Researcher: How does a small helical binder cover a site where oily side chains lie among charges of both signs? The target is citrate lyase holo-[acyl-carrier protein] synthase from Eubacteriales.

Target sequence: MMKDILQDREERYNTILNLINRYQLPVVCGKINYPGNHKNTVEALKAFEVLRKLLSFRYTEDSVFTEVLSGADGKSLLMVVQLTSLEAKKIAIDIESNHPLGRVFDIDVYKEDGTSIGRGEVGLESRRCFLCGEDARVCMRVKNHSLEEVLDGANRLIRKYCF

Starting 68-residue minibinder: QREMSAREIIREFKRFVRENSSSSSSSSSSAAARFLVDRFFYLKLPFLSRANEREVFREFRRYLRRAQ

Computed backbone of the complex, before any changes:
Amino acid sequence: MMKDILQDREERYNTILNLINRYQLPVVCGKINYPGNHKNTVEALKAFEVLRKLLSFRYTEDSVFTEVLSGADGKSLLMVVQLTSLEAKKIAIDIESNHPLGRVFDIDVYKEDGTSIGRGEVGLESRRCFLCGEDARVCMRVKNHSLEEVLDGANRLIRKYCF
Amino acid sequence: QREMSAREIIREFKRFVRENSSSSSSSSSSAAARFLVDRFFYLKLPFLSRANEREVFREFRRYLRRAQ
Repeated sequence: MMKDILQDREERYNTILNLINRYQLPVVCGKINYPGNHKNTVEALKAFEVLRKLLSFRYTEDSVFTEVLSGADGKSLLMVVQLTSLEAKKIAIDIESNHPLGRVFDIDVYKEDGTSIGRGEVGLESRRCFLCGEDARVCMRVKNHSLEEVLDGANRLIRKYCF
Repeated sequence: QREMSAREIIREFKRFVRENSSSSSSSSSSAAARFLVDRFFYLKLPFLSRANEREVFREFRRYLRRAQ
């Protein structure tokens, strides 16, 4: 399971690089930041379908390519967009900041050079942990919460919105 | 259970707009329209089937364009 997840991540990144090379445009990658090694639970798939609809609505008029990837790392949506990476990132942040499930969304925007555009490049602070409110990267690095706590929190959020 | 047809969602959207776009709104027409679309869409998104979303999205986009 872990090898399959890592393989899926590598294949997704290679797909993104190929799309950038082919189109010379930014790539939006939407997925659910779902904890643990079981990425295809009913909750995760429900949350992904919500995210897919949001991204489709917000980006489709500017999209020249769309693909859903599936695998051990869950589902992800790739969209090549006729926007600047900054414009695309602002839309991604709006969704993550304002949607009830936004805290479990993970919307990356890859620039034409293959690197992702960060929140700092648009003048915003890092994401917050949805359990404790601390910086999400710091919280994860120090393992401030158990896997069971994070999984339960994500599932409660998804169930509250989707069910 | 709970999945809605495109026509049902569009009908509910038009009612939602009518009930929530009082003449007292003083914000820009474009911003007010975006707020209503987002609020309605967030409420109904779990019930929108893939088969119907293109038709519904077109209606939402048409509404937003009229407000510009």

Modeller: Structures and outcomes here are both computed, so "stronger" and "weaker" reflect predictions, not measured affinities. Initially, the binder's second helix lies against target Val50, Leu54 and Phe57 and reaches Tyr161. Its third helix also covers target Phe57 and meets the charged Glu49, Arg52, Lys53 and Glu61. Each mutant builds on the baseline, the best design so far.

Researcher: What does F41L do in the second helix?

Modeller: Predicted affinity increases. Binder Phe41 rests on target Leu54 and Phe57, while leucine here keeps only Phe57, and the binder's own Phe57 leaves target Ser56. Lost contacts don't explain a gain, though the smaller side chain may fit more easily. F41L joins the baseline.

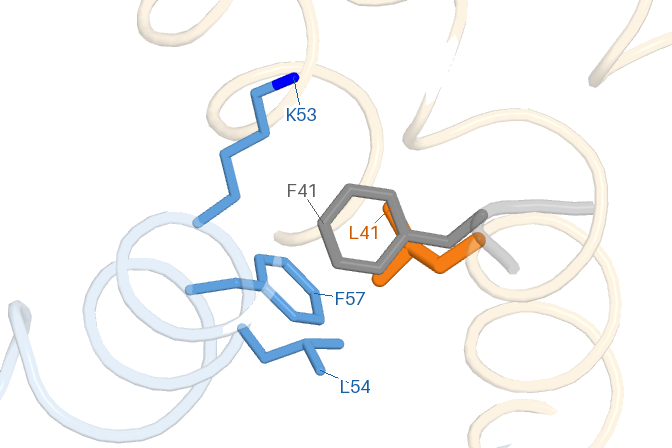
F41L beside target Lys53, Leu54 and Phe57, with the old side chain gray, the new one orange and target residues blue. In every panel, a dashed line is a polar contact in that particular model; some don't hold up in repeat predictions, and the text doesn't count them.

Researcher: And L45E, a turn further along?

Modeller: That is expected to be a much weaker binder. Binder Leu45 lies against target Lys53 and Leu54, with a backbone hydrogen bond to Lys53. The mutant cannot be placed reliably, plausibly because burying a carboxylate on this nonpolar patch is costly.

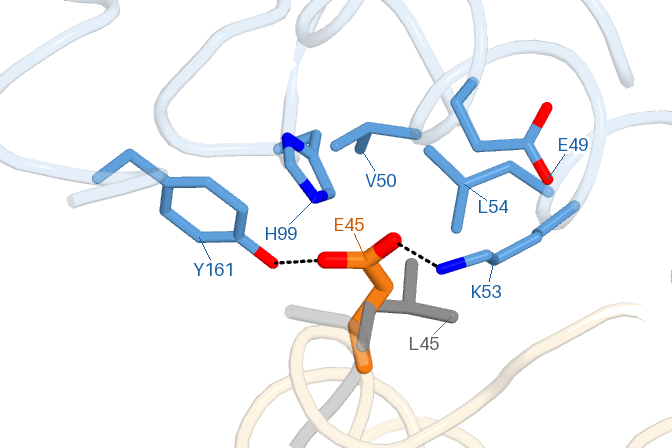
L45E near target Val50, Lys53 and Leu54.

Researcher: What about S49G+R50D, where the loop enters the third helix?

Modeller: This mutant is expected to be a stronger binder. Binder Arg50 sits against the similarly charged target Arg52, whereas aspartate forms salt bridges with Arg52 and Lys53, despite nearby target Glu49. Binder Ser49 has no steady contact, glycine just grazes target Lys53, and binder Leu45 loses its backbone hydrogen bond. Charge reversal could explain the gain, but neither edit is isolated. Both carry forward.

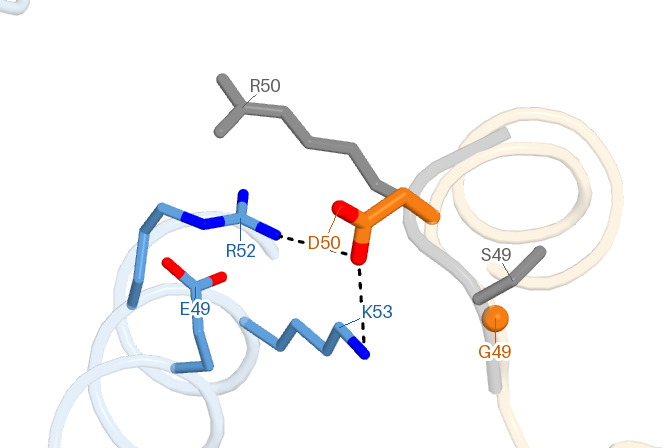
S49G+R50D with target Glu49, Arg52 and Lys53.

Researcher: How does V37F+L45W fare in the second helix?

Modeller: Predicted affinity decreases sharply. In the baseline, binder Val37 touches target Phe57, and binder Leu45 nestles among target Val50, Lys53 and Leu54. No dependable complex emerges with the aromatic replacements, either of which might crowd the interface.

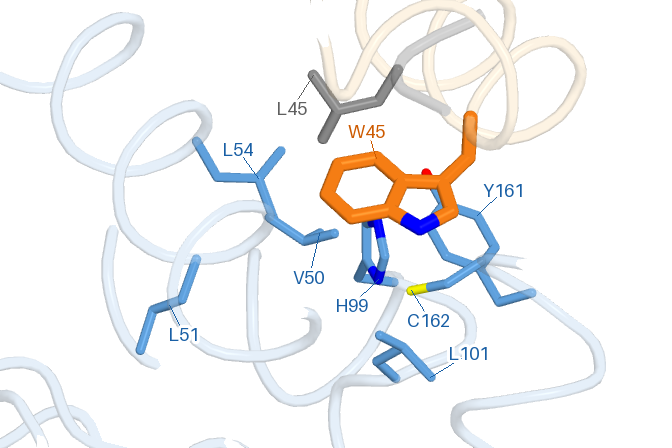
L45W laid onto the earlier design's pose, near target Val50, Leu54 and Tyr161.

Researcher: And E53M+R61Y in the third helix?

Modeller: It is expected to be a far weaker binder. Binder Glu53 and Arg61 form salt bridges with target Arg52 and Glu61, respectively, and both vanish. Methionine leans on target Lys53; tyrosine touches target Phe57, Thr60 and Glu61, keeping the hydrogen bond to Phe57's backbone but not Ser56's. Binder Asp50 and Phe57 also lose their interactions with target Lys53. The new packing apparently cannot offset these losses.

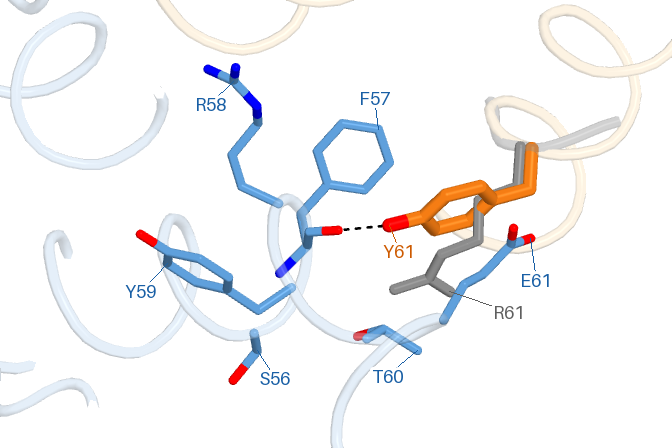
R61Y with target Ser56, Phe57, Thr60 and Glu61.

Researcher: What happens with F60R, in the same helix?

Modeller: There is a large decrease in predicted affinity. Binder Phe60 sits against target Phe57, and with arginine the binder's placement becomes uncertain. A charged group probably makes a poor substitute in this aromatic contact.

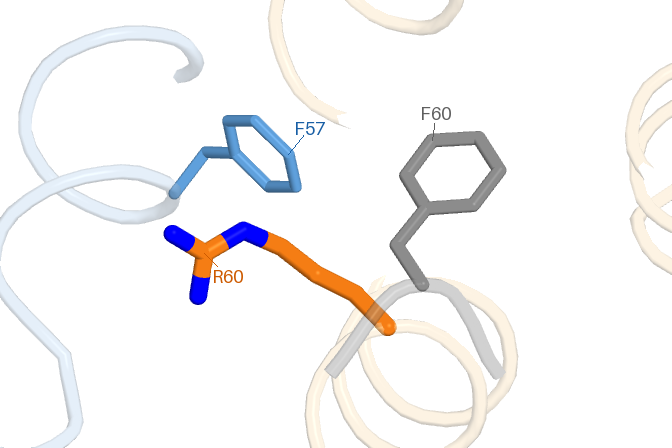
F60R beside target Phe57.

Researcher: What of F57L+R61H, also on that helix?

Modeller: Predicted affinity decreases greatly. Binder Phe57 covers target Lys53 and Phe57, while binder Arg61 pairs with target Glu61 and hydrogen-bonds to the target backbone. The mutant has no trustworthy docked structure. The shorter side chains may fail to reach, but their effects cannot be separated.

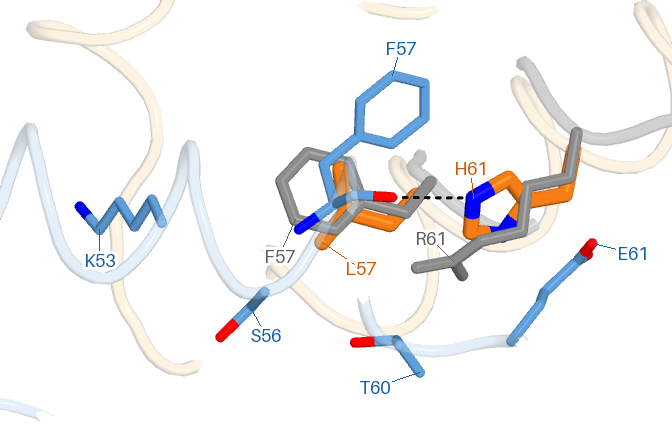
F57L+R61H near target Lys53, Ser56, Phe57 and Glu61.

Researcher: And D38T+D50E, one edit on each of these helices?

Modeller: The pair is expected to give a much weaker binder. Binder Asp38 lies near the like charge of target Asp94, while threonine has no steady partner. Glutamate at binder position 50 only brushes target Arg52, losing aspartate's salt bridges, perhaps because its extra length misplaces the charge. Binder Leu45 regains its backbone hydrogen bond but leaves target Val50. Either edit could be responsible.

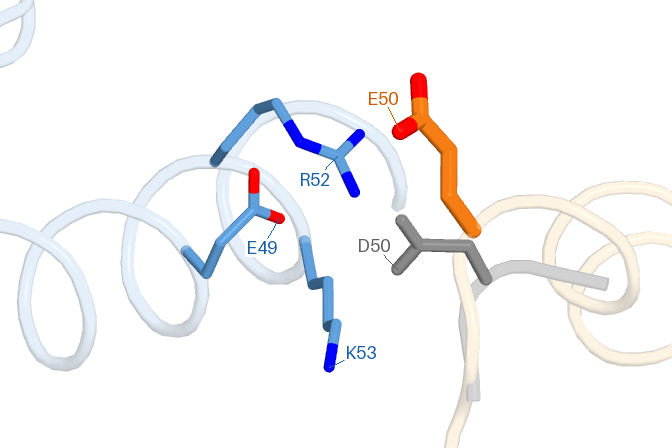
D50E with target Glu49, Arg52 and Lys53.

Researcher: How about D38S+E53M?

Modeller: Predicted affinity decreases steeply. Serine makes no lasting contact, and methionine trades the salt bridge to target Arg52 for contact with Lys53. Binder Asp50 loses its bridge to that lysine, and binder Arg61 its hydrogen bond to target Ser56. The disrupted polar network may matter, but this pair cannot apportion the loss.

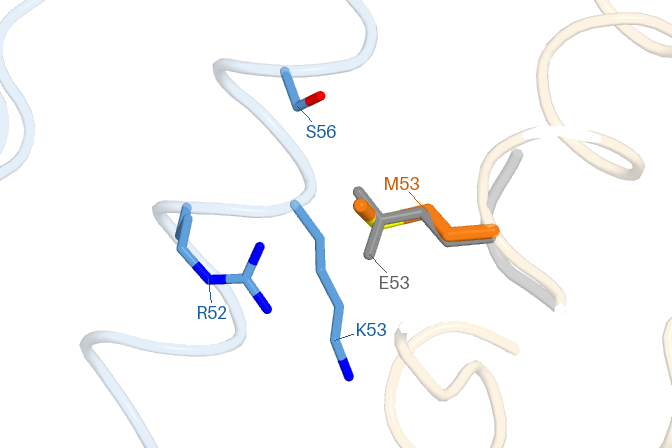
E53M near target Arg52, Lys53 and Ser56.

Researcher: What does L64M do, late in the third helix?

Modeller: It is expected to be a weaker binder. Binder Leu64 hardly reaches target Phe57, whereas methionine settles against it. That added contact doesn't explain the decline.

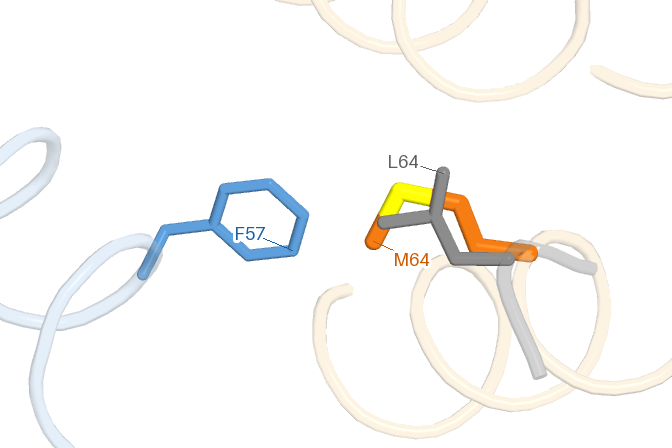
L64M beside target Phe57.

Researcher: And F57A?

Modeller: Predicted affinity decreases by a wide margin. Alanine removes the binder ring that covers target Lys53 and Phe57, and no reliable arrangement remains. This single edit suggests that the ring helps seat the third helix.

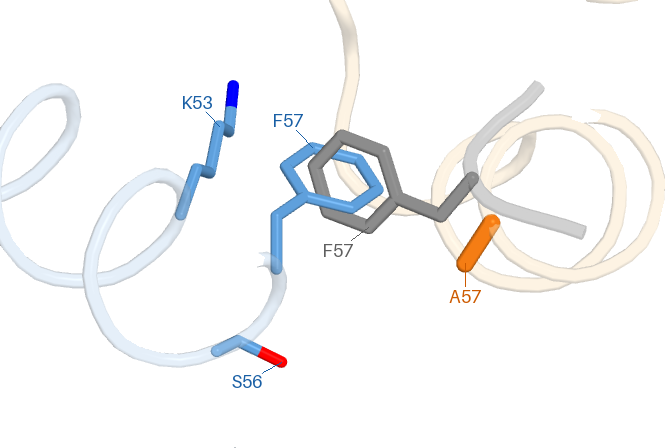
F57A with target Lys53, Ser56 and Phe57.

Researcher: What about D38S alone?

Modeller: It is expected to be a far weaker binder, so this edit could account for the D38S+E53M result. Serine finds no stable partner, and like-charge approaches disappear between binder Asp38 and target Asp94, and between binder Arg34 and target Arg58. That relief ought to help, so the contacts leave the loss unexplained.

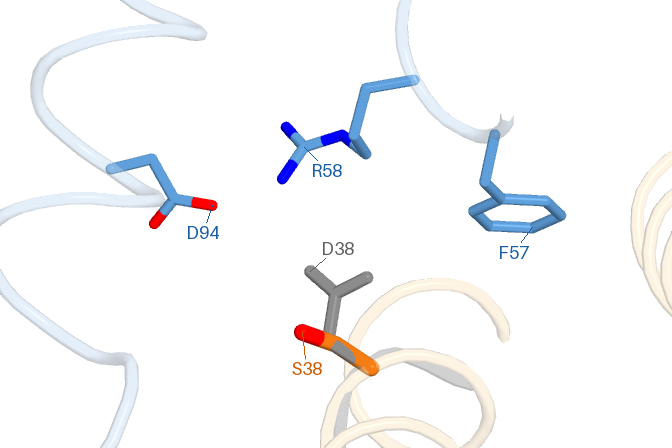
D38S near target Phe57, Arg58 and Asp94.

Researcher: And D38Y at the same position?

Modeller: Predicted affinity decreases, though less than with serine. Tyrosine lies against target Phe57 and Arg58 and hydrogen-bonds to the latter, while the same like-charge approaches disappear. Its contacts may partly compensate for whatever aspartate provides.

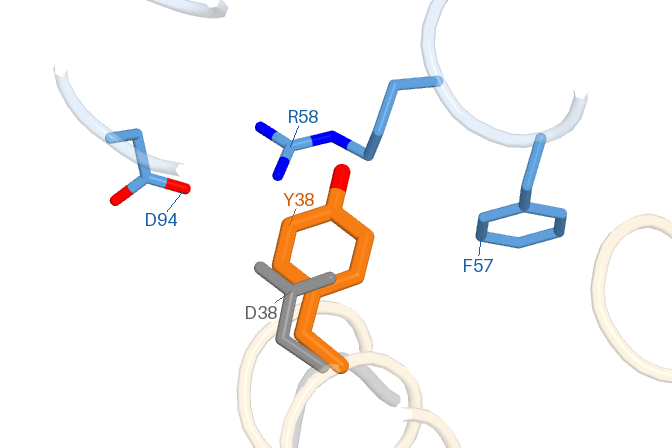
D38Y near target Phe57, Arg58 and Asp94.

Researcher: What comes of P46L, at the end of the second helix?

Modeller: A much weaker binder is expected. Binder Pro46 rests on target Tyr161, and the leucine mutant has no well-defined position on the target. Proline may supply both a compact contact and a backbone shape suited to the following loop.

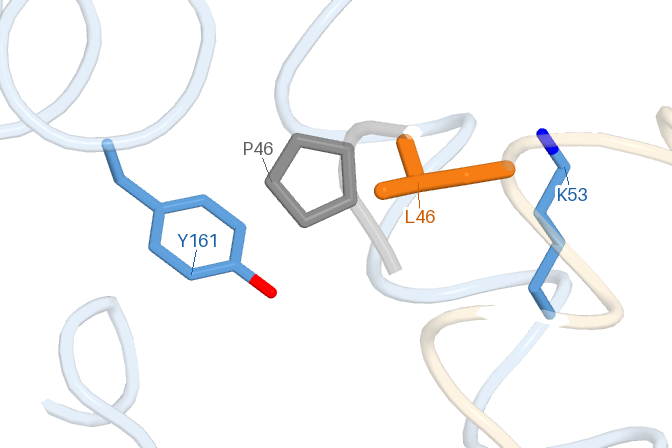
P46L laid onto the earlier design's pose, with target Lys53 and Tyr161.

Researcher: How does L45F+F60M compare?

Modeller: Predicted affinity decreases sharply. Phenylalanine loses leucine's contacts with target Val50, Lys53 and Leu54, while methionine still touches target Phe57. Binder Tyr42 exchanges contact with target Pro100 for a hydrogen bond to Asp94, and binder Arg61 loses its hydrogen bonds to the target backbone. This suggests a shifted interface, attributable to either edit or both.

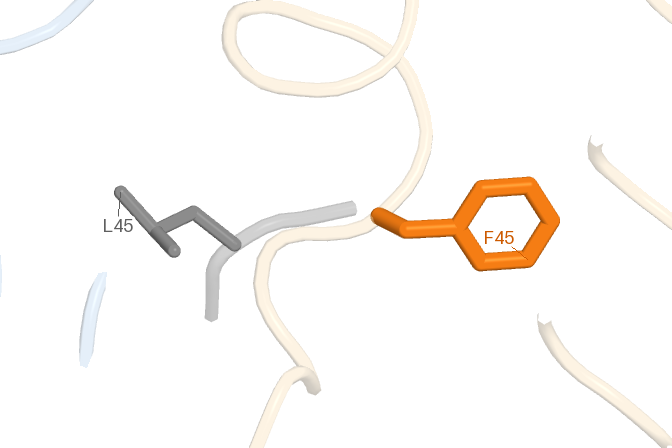
L45F with the old binder laid onto the new pose and no target residue close enough to draw.

Researcher: And L45A?

Modeller: This is expected to be a far weaker binder, with no convincing placement. Alanine is probably too short to fill leucine's space among target Val50, Lys53 and Leu54. Together with the charged and aromatic variants, it suggests that both size and nonpolar character matter here.

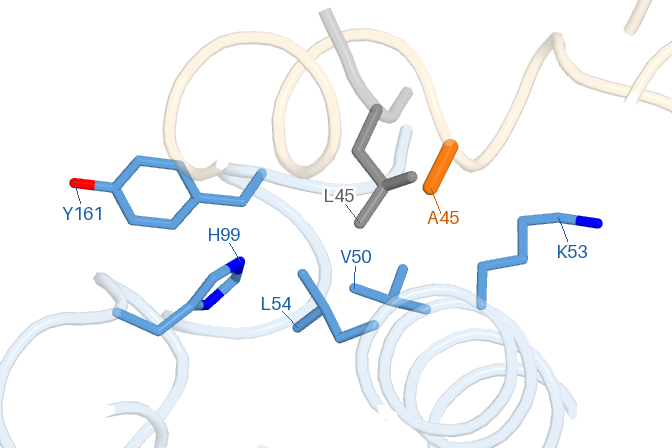
L45A near target Val50, Lys53 and Leu54.

Researcher: What does L64E do?

Modeller: Predicted affinity increases. Where binder Leu64 only skims target Phe57, glutamate forms a salt bridge with target Arg58, and binder Gln1 gains contact with target Phe163. Given the methionine result, this position seems better suited to charge pairing than to extra nonpolar contact. L64E joins the baseline.

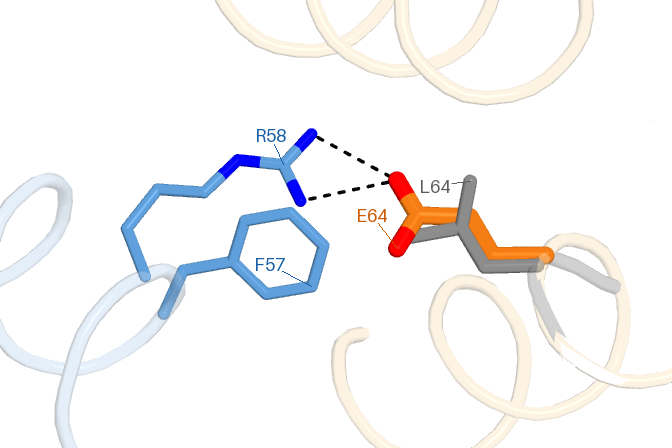
L64E with target Phe57 and Arg58.

Researcher: Which design comes out best overall?

Modeller: F41L+S49G+R50D+L64E is expected to be a much stronger binder than the start, and its interface is confidently predicted. In this model, binder Asp38 also forms a salt bridge with target Arg58, a possible reason its replacements fare poorly.

Final sequence: QREMSAREIIREFKRFVRENSSSSSSSSSSAAARFLVDRFLYLKLPFLGDANEREVFREFRRYERRAQ

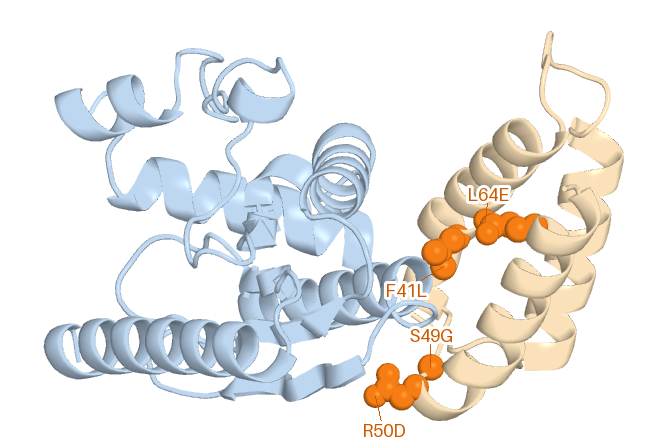
The whole final complex, with the target pale blue, the binder pale orange and side chains that differ from the start as orange spheres.

Researcher: So what does this target want from a binder?

Modeller: The predictions favor a closely fitted nonpolar center. Binder Leu45 covers target Val50, Lys53 and Leu54; binder Val37, Leu41, Phe57 and Phe60 gather around target Phe57; and binder Pro46 meets target Tyr161. Around that center they favor complementary charges: binder Asp50 and Glu53 by target Arg52 and Lys53, binder Asp38 and Glu64 by target Arg58, and binder Arg61 by target Glu61. Support for binder positions 37, 50, 53 and 61 comes only from contacts and combined edits.

On the binder, the predictions argue against charge at 45 or 60, alanine at 45 or 57, and replacing Pro46 or Asp38. Aromatic bulk at 45 also looks unfavorable, as does trading salt bridges for extra packing, though both appear only in paired edits.